# Side-chain replacements in a minibinder against an α/β hydrolase domain

The target was an AB hydrolase-1 domain-containing protein from Alphaproteobacteria, possibly one domain of a longer chain.

Target sequence: MVELPAMGFSATTGAYGFGFRETNDDLAVFLRAVAGEGSIFAFSCAASLAALDIAARMPELASHLALMQAGGTEAFAIWKAGRDPKGILARPVFGQFVMARMAPKRMPQWYGLSVGRKEQLPRFCACAERSFEHGAMWSLASAYQIYMAARDELPRPAQPILSIWGAADRSHPAGNSHSLARLYEDVQTVTFDDLGHTPELEAPDLVLAAIRDFVGKP

Its binding site was a largely hydrophobic surface built from β-strands, flanking helices and loops. The 67-residue binder paired its first strand with the target's backbone around Ile40 to Ser44 and laid its two helices on either side.

Starting binder: SDKLRRPVIYFNSGQGFFAPLRSEPDLSSDEIVDDYQREFADFFGVDLSFFSELGRDAARQMLDRLR

Predicted structure:
Amino acid sequence: MVELPAMGFSATTGAYGFGFRETNDDLAVFLRAVAGEGSIFAFSCAASLAALDIAARMPELASHLALMQAGGTEAFAIWKAGRDPKGILARPVFGQFVMARMAPKRMPQWYGLSVGRKEQLPRFCACAERSFEHGAMWSLASAYQIYMAARDELPRPAQPILSIWGAADRSHPAGNSHSLARLYEDVQTVTFDDLGHTPELEAPDLVLAAIRDFVGKP
Amino acid sequence: SDKLRRPVIYFNSGQGFFAPLRSEPDLSSDEIVDDYQREFADFFGVDLSFFSELGRDAARQMLDRLR
């Protein structure tokens, strides 16, 4: 009966047992089943922490990491403080209620901070409105609580790492764009000046091209 | 060619989106995304309506470029 947390889905009230590492163990089981070994992990934001943990502990699963809008745990702590300065979303169950109730009103504000190419705002808002009708924001609060919990910096996985950063993302201080490269040796960085918090959603062709270039290097 | 034969696994937990970006000769890009999202939904016990149209469109565009 333990429900899997977090990833925009029914991460529910089995909350006693679900921690960061346990969640990543379940995700790793799924990834191995559907993609086998040696996949390229193109994980974004909070999911990048799962990529780092899984790739370090089960290195056979990933050949490369292409992390979008990713930082170390200190960079995410700064980001978290900006998003939830009173720690309301971190409160179990209460944070889920607050997210579910307030998200329809707050998501246009979030996309105003997070979207770089402003002509895309109506499309992003319309997609979010449909997601709210299906309860996605309860699961988002659960993912936030699991992945954004305070922790020590994760060890560097052995795989090559690409950091893709949208520099028009106003939800991060500018210095967070270098977080992974400060934390780990041999991080390749690609920055897109006009893309925001989800560069892969704003310009998937540019992000794929960056991944192809990264993986094709000798 | 060889460098992207392995699937690119795109994951965005904030949008509830997952898509292995692997070319399949007998499937369209939309069918590939549909199949993997159903496997994700079945494994984690979620409704397919949680998946973002934005993420789906991004995955389709990336798959079209891989064909």

Nothing here was measured: the complexes were computer models, and the binding outcomes were predicted from them. Each trial was compared with its parent, the best design up to that point. Replacements always refer to binder residues.

## Trial 1: Phe44→Asn

Phe44→Asn was predicted to leave binding about the same. In the first helix, the phenylalanine had rested on target Phe9, Leu27 and Phe30, whereas asparagine met only Gly8. The contacts did not explain why losing the ring cost so little. The parent was retained.

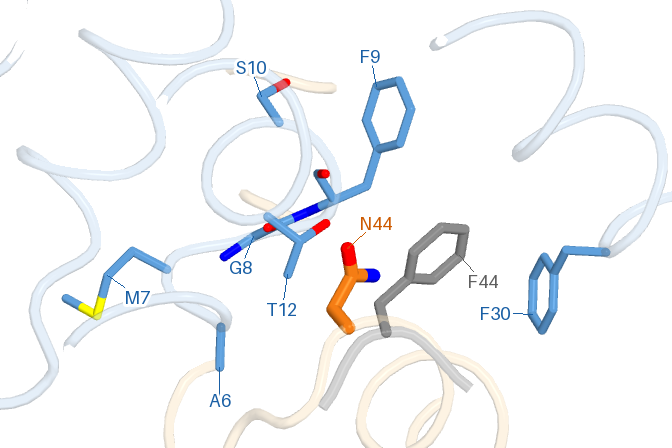
Phe44→Asn near target Gly8, Phe9 and Phe30, with the old side chain gray, the new one orange and target residues blue. In every panel, a dashed line is a polar contact in that particular model; the text follows the consensus of the predictions, so the two can differ.

## Trial 2: Tyr10→Phe/Glu39→Ala

Tyr10→Phe/Glu39→Ala was predicted to improve binding greatly, and this design became the parent. On the first strand, Tyr10 had touched target Met68 and hydrogen-bonded to Glu200. Phenylalanine gave up that bond but kept both neighbors and added Ala42, Val207 and Ile211, a mostly nonpolar setting that plausibly suited a ring without a hydroxyl.

Position 39, in the first helix, only grazed target Phe30 and Val34 before and after, though alanine removed a charge near them. Neither replacement was tested alone, so the credit could not be divided.

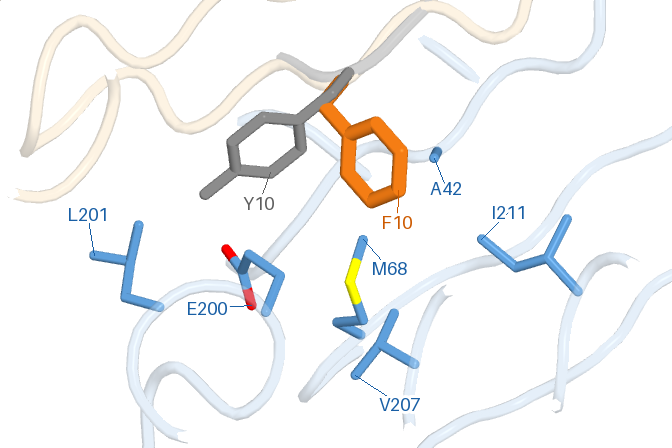
Tyr10→Phe among target Ala42, Met68, Glu200, Val207 and Ile211.

## Trial 3: Ser13→Pro

The predicted effect of Ser13→Pro was positive. In the loop after the first strand, serine had hardly reached the target, while proline settled against its Ala47, Ala143 and Tyr147. The compact nonpolar ring probably filled this recess and may have stiffened the turn. Binder Asp2 also gained a backbone hydrogen bond to target Arg212. This design became the parent.

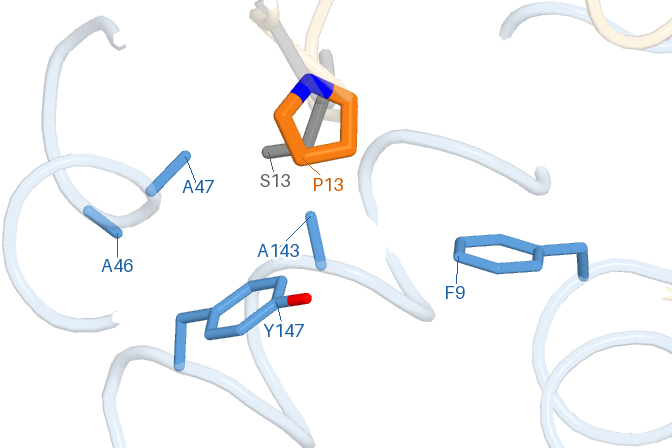
Ser13→Pro beside target Ala47, Ala143 and Tyr147.

## Trial 4: Phe44→Pro

Phe44→Pro was predicted to destabilize the complex severely. Contacts with target Asp26, Leu27 and Phe30 disappeared, and the binder shifted. Since asparagine had been tolerated in an earlier parent, the likelier cause was proline's backbone, which lacks the amide hydrogen a helix needs. The replacement was dropped.

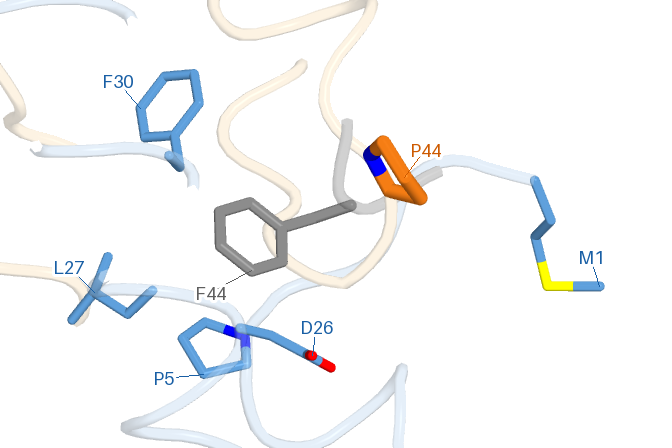
Phe44→Pro with target Asp26, Leu27 and Phe30.

## Trial 5: Gly16→Ser

Gly16→Ser was predicted to impair binding and was not kept. This loop position went from brushing target Ser139 to brushing Ala136, which explained little. Glycine may have allowed a turn geometry that serine adopts less easily.

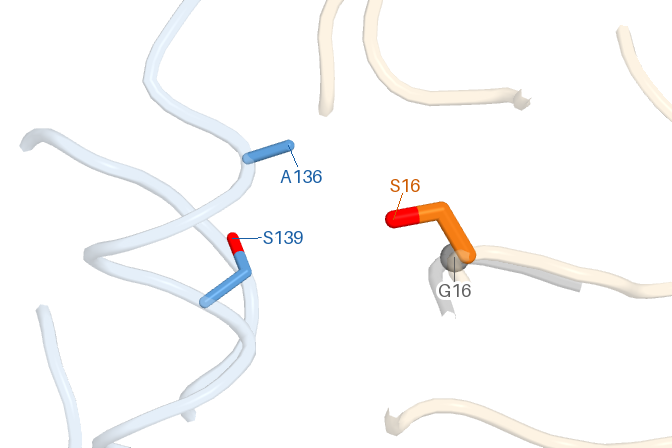
Gly16→Ser near target Ala136 and Ser139.

## Trial 6: Phe11→Leu/Phe18→Tyr

For Phe11→Leu/Phe18→Tyr, the predicted effect was strongly negative. Leucine preserved the strand pairing and the contacts with target Leu27, Phe43 and Ala47, but fell short of Tyr147. On the second strand, tyrosine lost Phe18's hold on target Phe30 and Leu31, perhaps because its hydroxyl fitted poorly among nonpolar groups. Either change could have been responsible, and both were discarded.

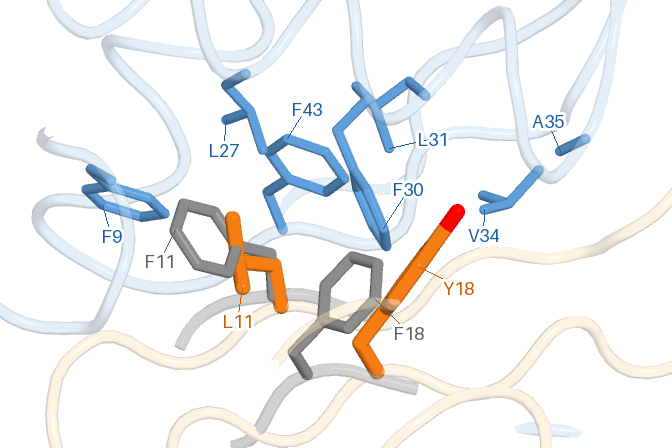
Phe11→Leu/Phe18→Tyr with target Leu27, Phe30, Leu31 and Phe43.

## Trial 7: Tyr36→Ile

Tyr36→Ile was predicted to destabilize the complex. Tyrosine had reached from the first helix to target Val34, but isoleucine found no lasting partner. Hydrophobicity apparently could not substitute for reach, and tyrosine stayed.

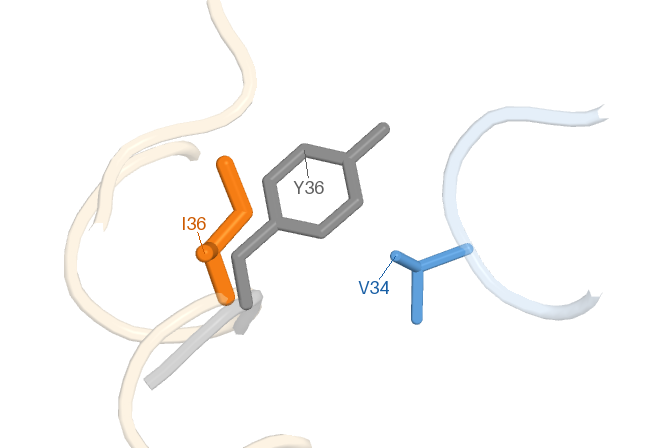
Tyr36→Ile beside target Val34.

## Trial 8: Val8→Lys

With Val8→Lys, the predicted effect was negative. Valine, on the first strand, had nestled against target Ile40 and Ile211. Lysine lay instead by Ala35 and Ser39, and the binder moved. A long, charged side chain seemed ill suited to the isoleucine patch, so the parent stood.

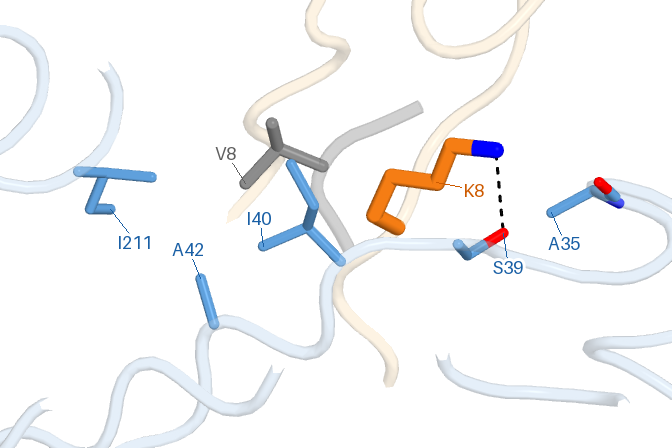
Val8→Lys with target Ala35, Ser39, Ile40 and Ile211.

## Trial 9: Ala39→Ile/Met62→Phe

Ala39→Ile/Met62→Phe was predicted to impair binding sharply. Alanine had by now been in contact with target Phe30, which isoleucine only skimmed. In the second helix, phenylalanine met target Pro204 and Leu208, as methionine had. Binder Tyr36 lost target Val34, and binder Ala58 lost target Leu201, suggesting that extra bulk at one or both positions disturbed the helices. Neither replacement was kept.

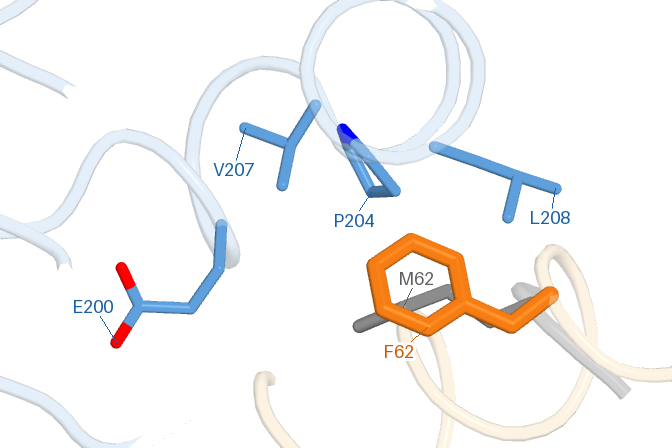
Met62→Phe near target Pro204 and Leu208.

## Trial 10: Ile9→Glu/Arg65→Lys

Ile9→Glu/Arg65→Lys was predicted to impair binding. Glutamate maintained the strand pairing and still touched target Leu31 and Ala35, but lost Ser39, Phe41 and Phe43. In the second helix, lysine traded arginine's contact with target Leu208 for Asp205. A charge in the hydrophobic center was a plausible cause, although it was not isolated. The pair was set aside.

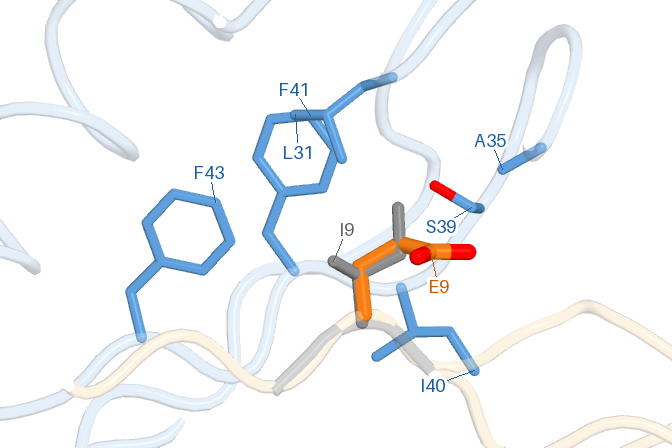
Ile9→Glu with target Leu31, Ala35, Phe41 and Phe43.

## Trial 11: Leu4→Gln

The predicted effect of Leu4→Gln was neutral, and the parent remained. This residue in the N-terminal tail lost its contact with target Arg212, as did binder Asp2. The tail's grip on that arginine therefore seemed to matter little.

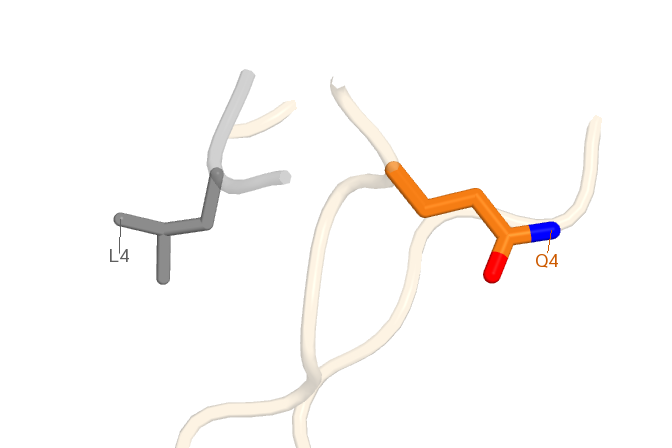
Leu4→Gln, with the old binder overlaid on the new pose and no target residue close enough to draw.

## Trial 12: Leu54→Phe/Ala58→Glu

Leu54→Phe/Ala58→Glu was predicted to destabilize the complex greatly. Both positions lay in the second helix. Phenylalanine added target Arg123 and Leu201 to leucine's partners, Phe124 and Cys127. Glutamate formed a salt bridge with target Arg123 but left Pro204. Meanwhile, binder Glu53 lost its salt bridge to target Arg130, and binder Gln61 also left Pro204. The larger side chains may have displaced the helix despite their new contacts, and neither was carried forward.

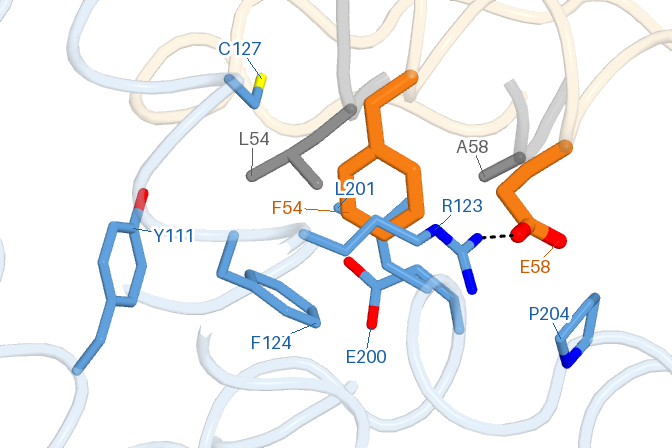
Leu54→Phe/Ala58→Glu among target Arg123, Phe124, Cys127, Leu201 and Pro204.

## Trial 13: Val8→Gln/Leu66→Met

Val8→Gln/Leu66→Met had a strongly negative predicted effect and was dropped. Glutamine hydrogen-bonded to the backbone of target Ala35 but gave up valine's packing against Ile40 and Ile211, much as lysine had. Near the C-terminus, methionine kept leucine's contact with target Leu208. This pointed toward position 8, without excluding a cost at 66.

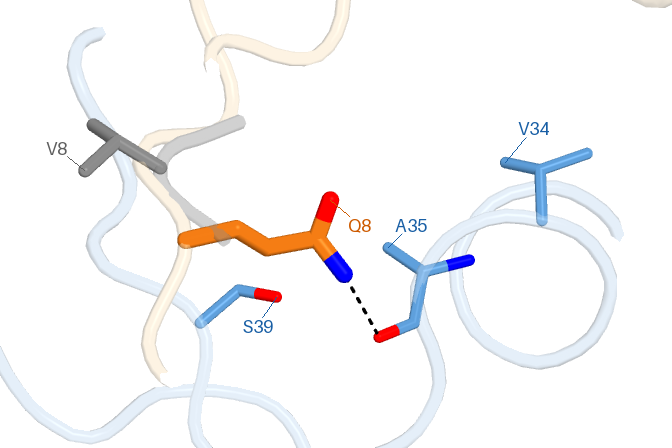
Val8→Gln near target Val34, Ala35 and Ser39, with the old binder overlaid on the new pose.

## Trial 14: Arg6→Asp

Arg6→Asp was predicted to make little difference. In the tail, arginine had touched target Ile40 and hydrogen-bonded to Ser63, while aspartate met only Gly38. Tolerance of a charge reversal suggested an undemanding position. The parent was unchanged.

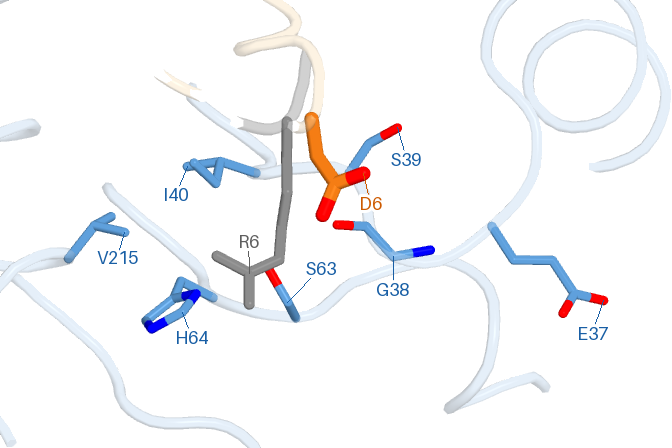
Arg6→Asp near target Gly38, Ile40 and Ser63.

## Trial 15: Pro13→Phe

Pro13→Phe was predicted to impair binding. Phenylalanine kept target Ala47, Ala143 and Tyr147 and added Phe9 and Ala46, so lost contacts were not the explanation. Proline had now outperformed both a small polar residue and a large aromatic one, suggesting that its compact shape or backbone constraint mattered. It was retained.

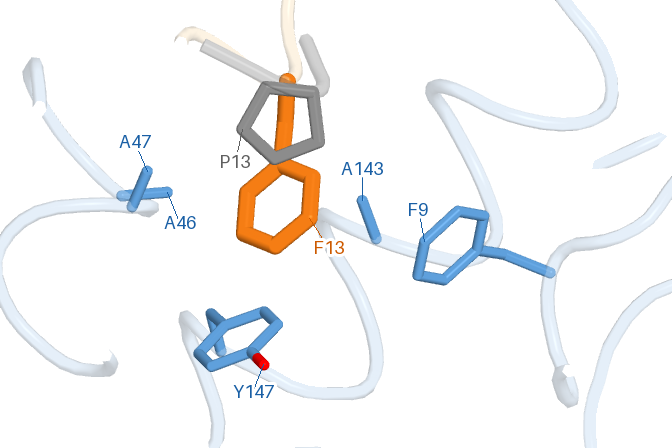
Pro13→Phe among target Phe9, Ala46, Ala47, Ala143 and Tyr147.

## Trial 16: Phe17→Ala/Ala58→Ile

A large predicted destabilization followed Phe17→Ala/Ala58→Ile. On the second strand, alanine lost the ring's contacts with target Glu200 and Leu201. Isoleucine at 58 kept target Leu201 but lost Pro204, as glutamate had. Removing the ring, crowding the helix, or both could have been responsible. The pair was discarded.

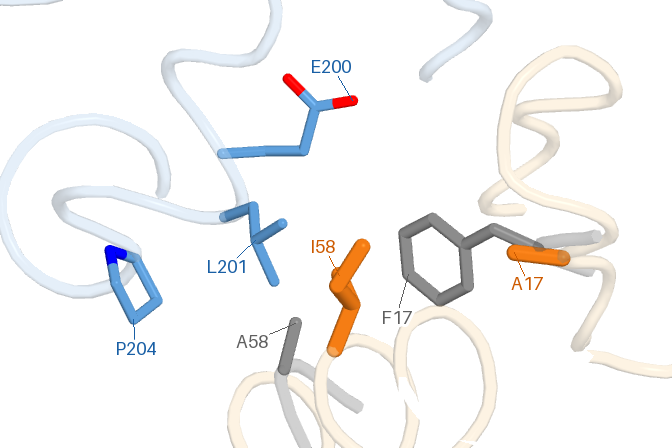
Phe17→Ala/Ala58→Ile with target Glu200, Leu201 and Pro204.

## Trial 17: Phe50→Lys

For Phe50→Lys, predicted binding was essentially unchanged. In the loop between the helices, phenylalanine had leaned on target Phe9 and Ser139. Lysine instead lay against target His134 and hydrogen-bonded to its backbone, possibly an even exchange. The parent was kept.

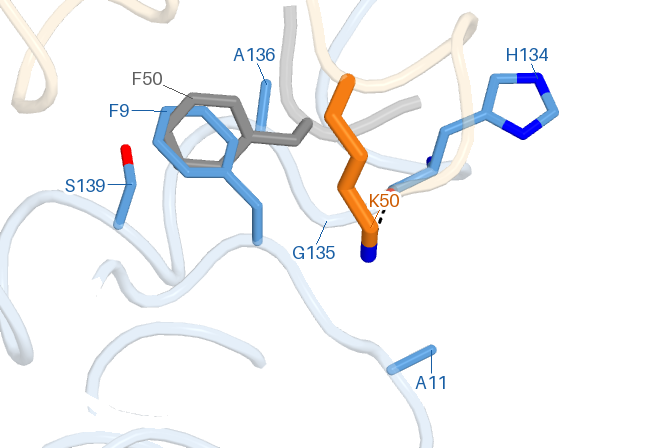
Phe50→Lys near target Phe9, His134 and Ser139.

## The resulting design

The best design came from trial 3 and carried Tyr10→Phe/Ser13→Pro/Glu39→Ala. It was predicted to bind far better than the starting binder, and its interface was modeled with confidence.

Final binder: SDKLRRPVIFFNPGQGFFAPLRSEPDLSSDEIVDDYQRAFADFFGVDLSFFSELGRDAARQMLDRLR

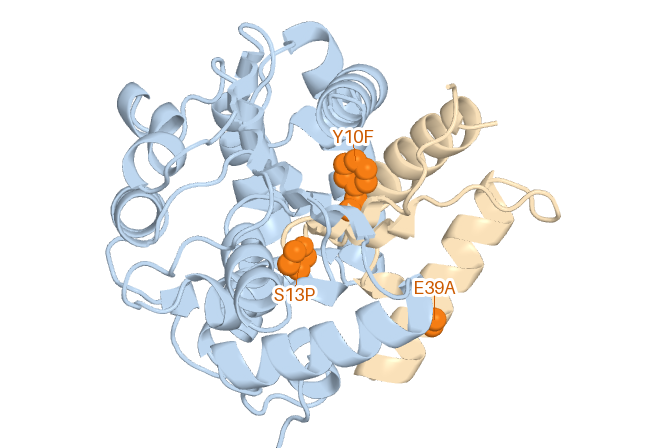
The whole final complex, with the target pale blue, the binder pale orange and side chains that differ from the start as orange spheres.

## What the target wants from a binder

The predictions favored a binder strand paired with the target's backbone and lined with nonpolar side chains: Val8 against target Ile40 and Ile211, Ile9 against Phe41 and Phe43, Phe10 by Met68 and Val207, and Phe11 reaching Tyr147. Beyond it, they favored compact Pro13 in the recess by target Ala47 and Ala143, and glycine at 16.

Around this center, the favored binder had Phe17 on target Leu201, Phe18 on Phe30 and Leu31, and Tyr36 reaching Val34. Its helices carried small alanines at 39 and 58, with Leu54 and Met62 alongside. Of these preferences, only those at 8, 13, 16 and 36 rested on single replacements; the others came from paired changes.

Binder positions 4, 6, 44 and 50 each tolerated a polar or charged residue. The predictions argued against proline at 44 and, with the same caution about pairs, against polar side chains at 8 and 9 or added bulk on the helix faces, even when these made new contacts.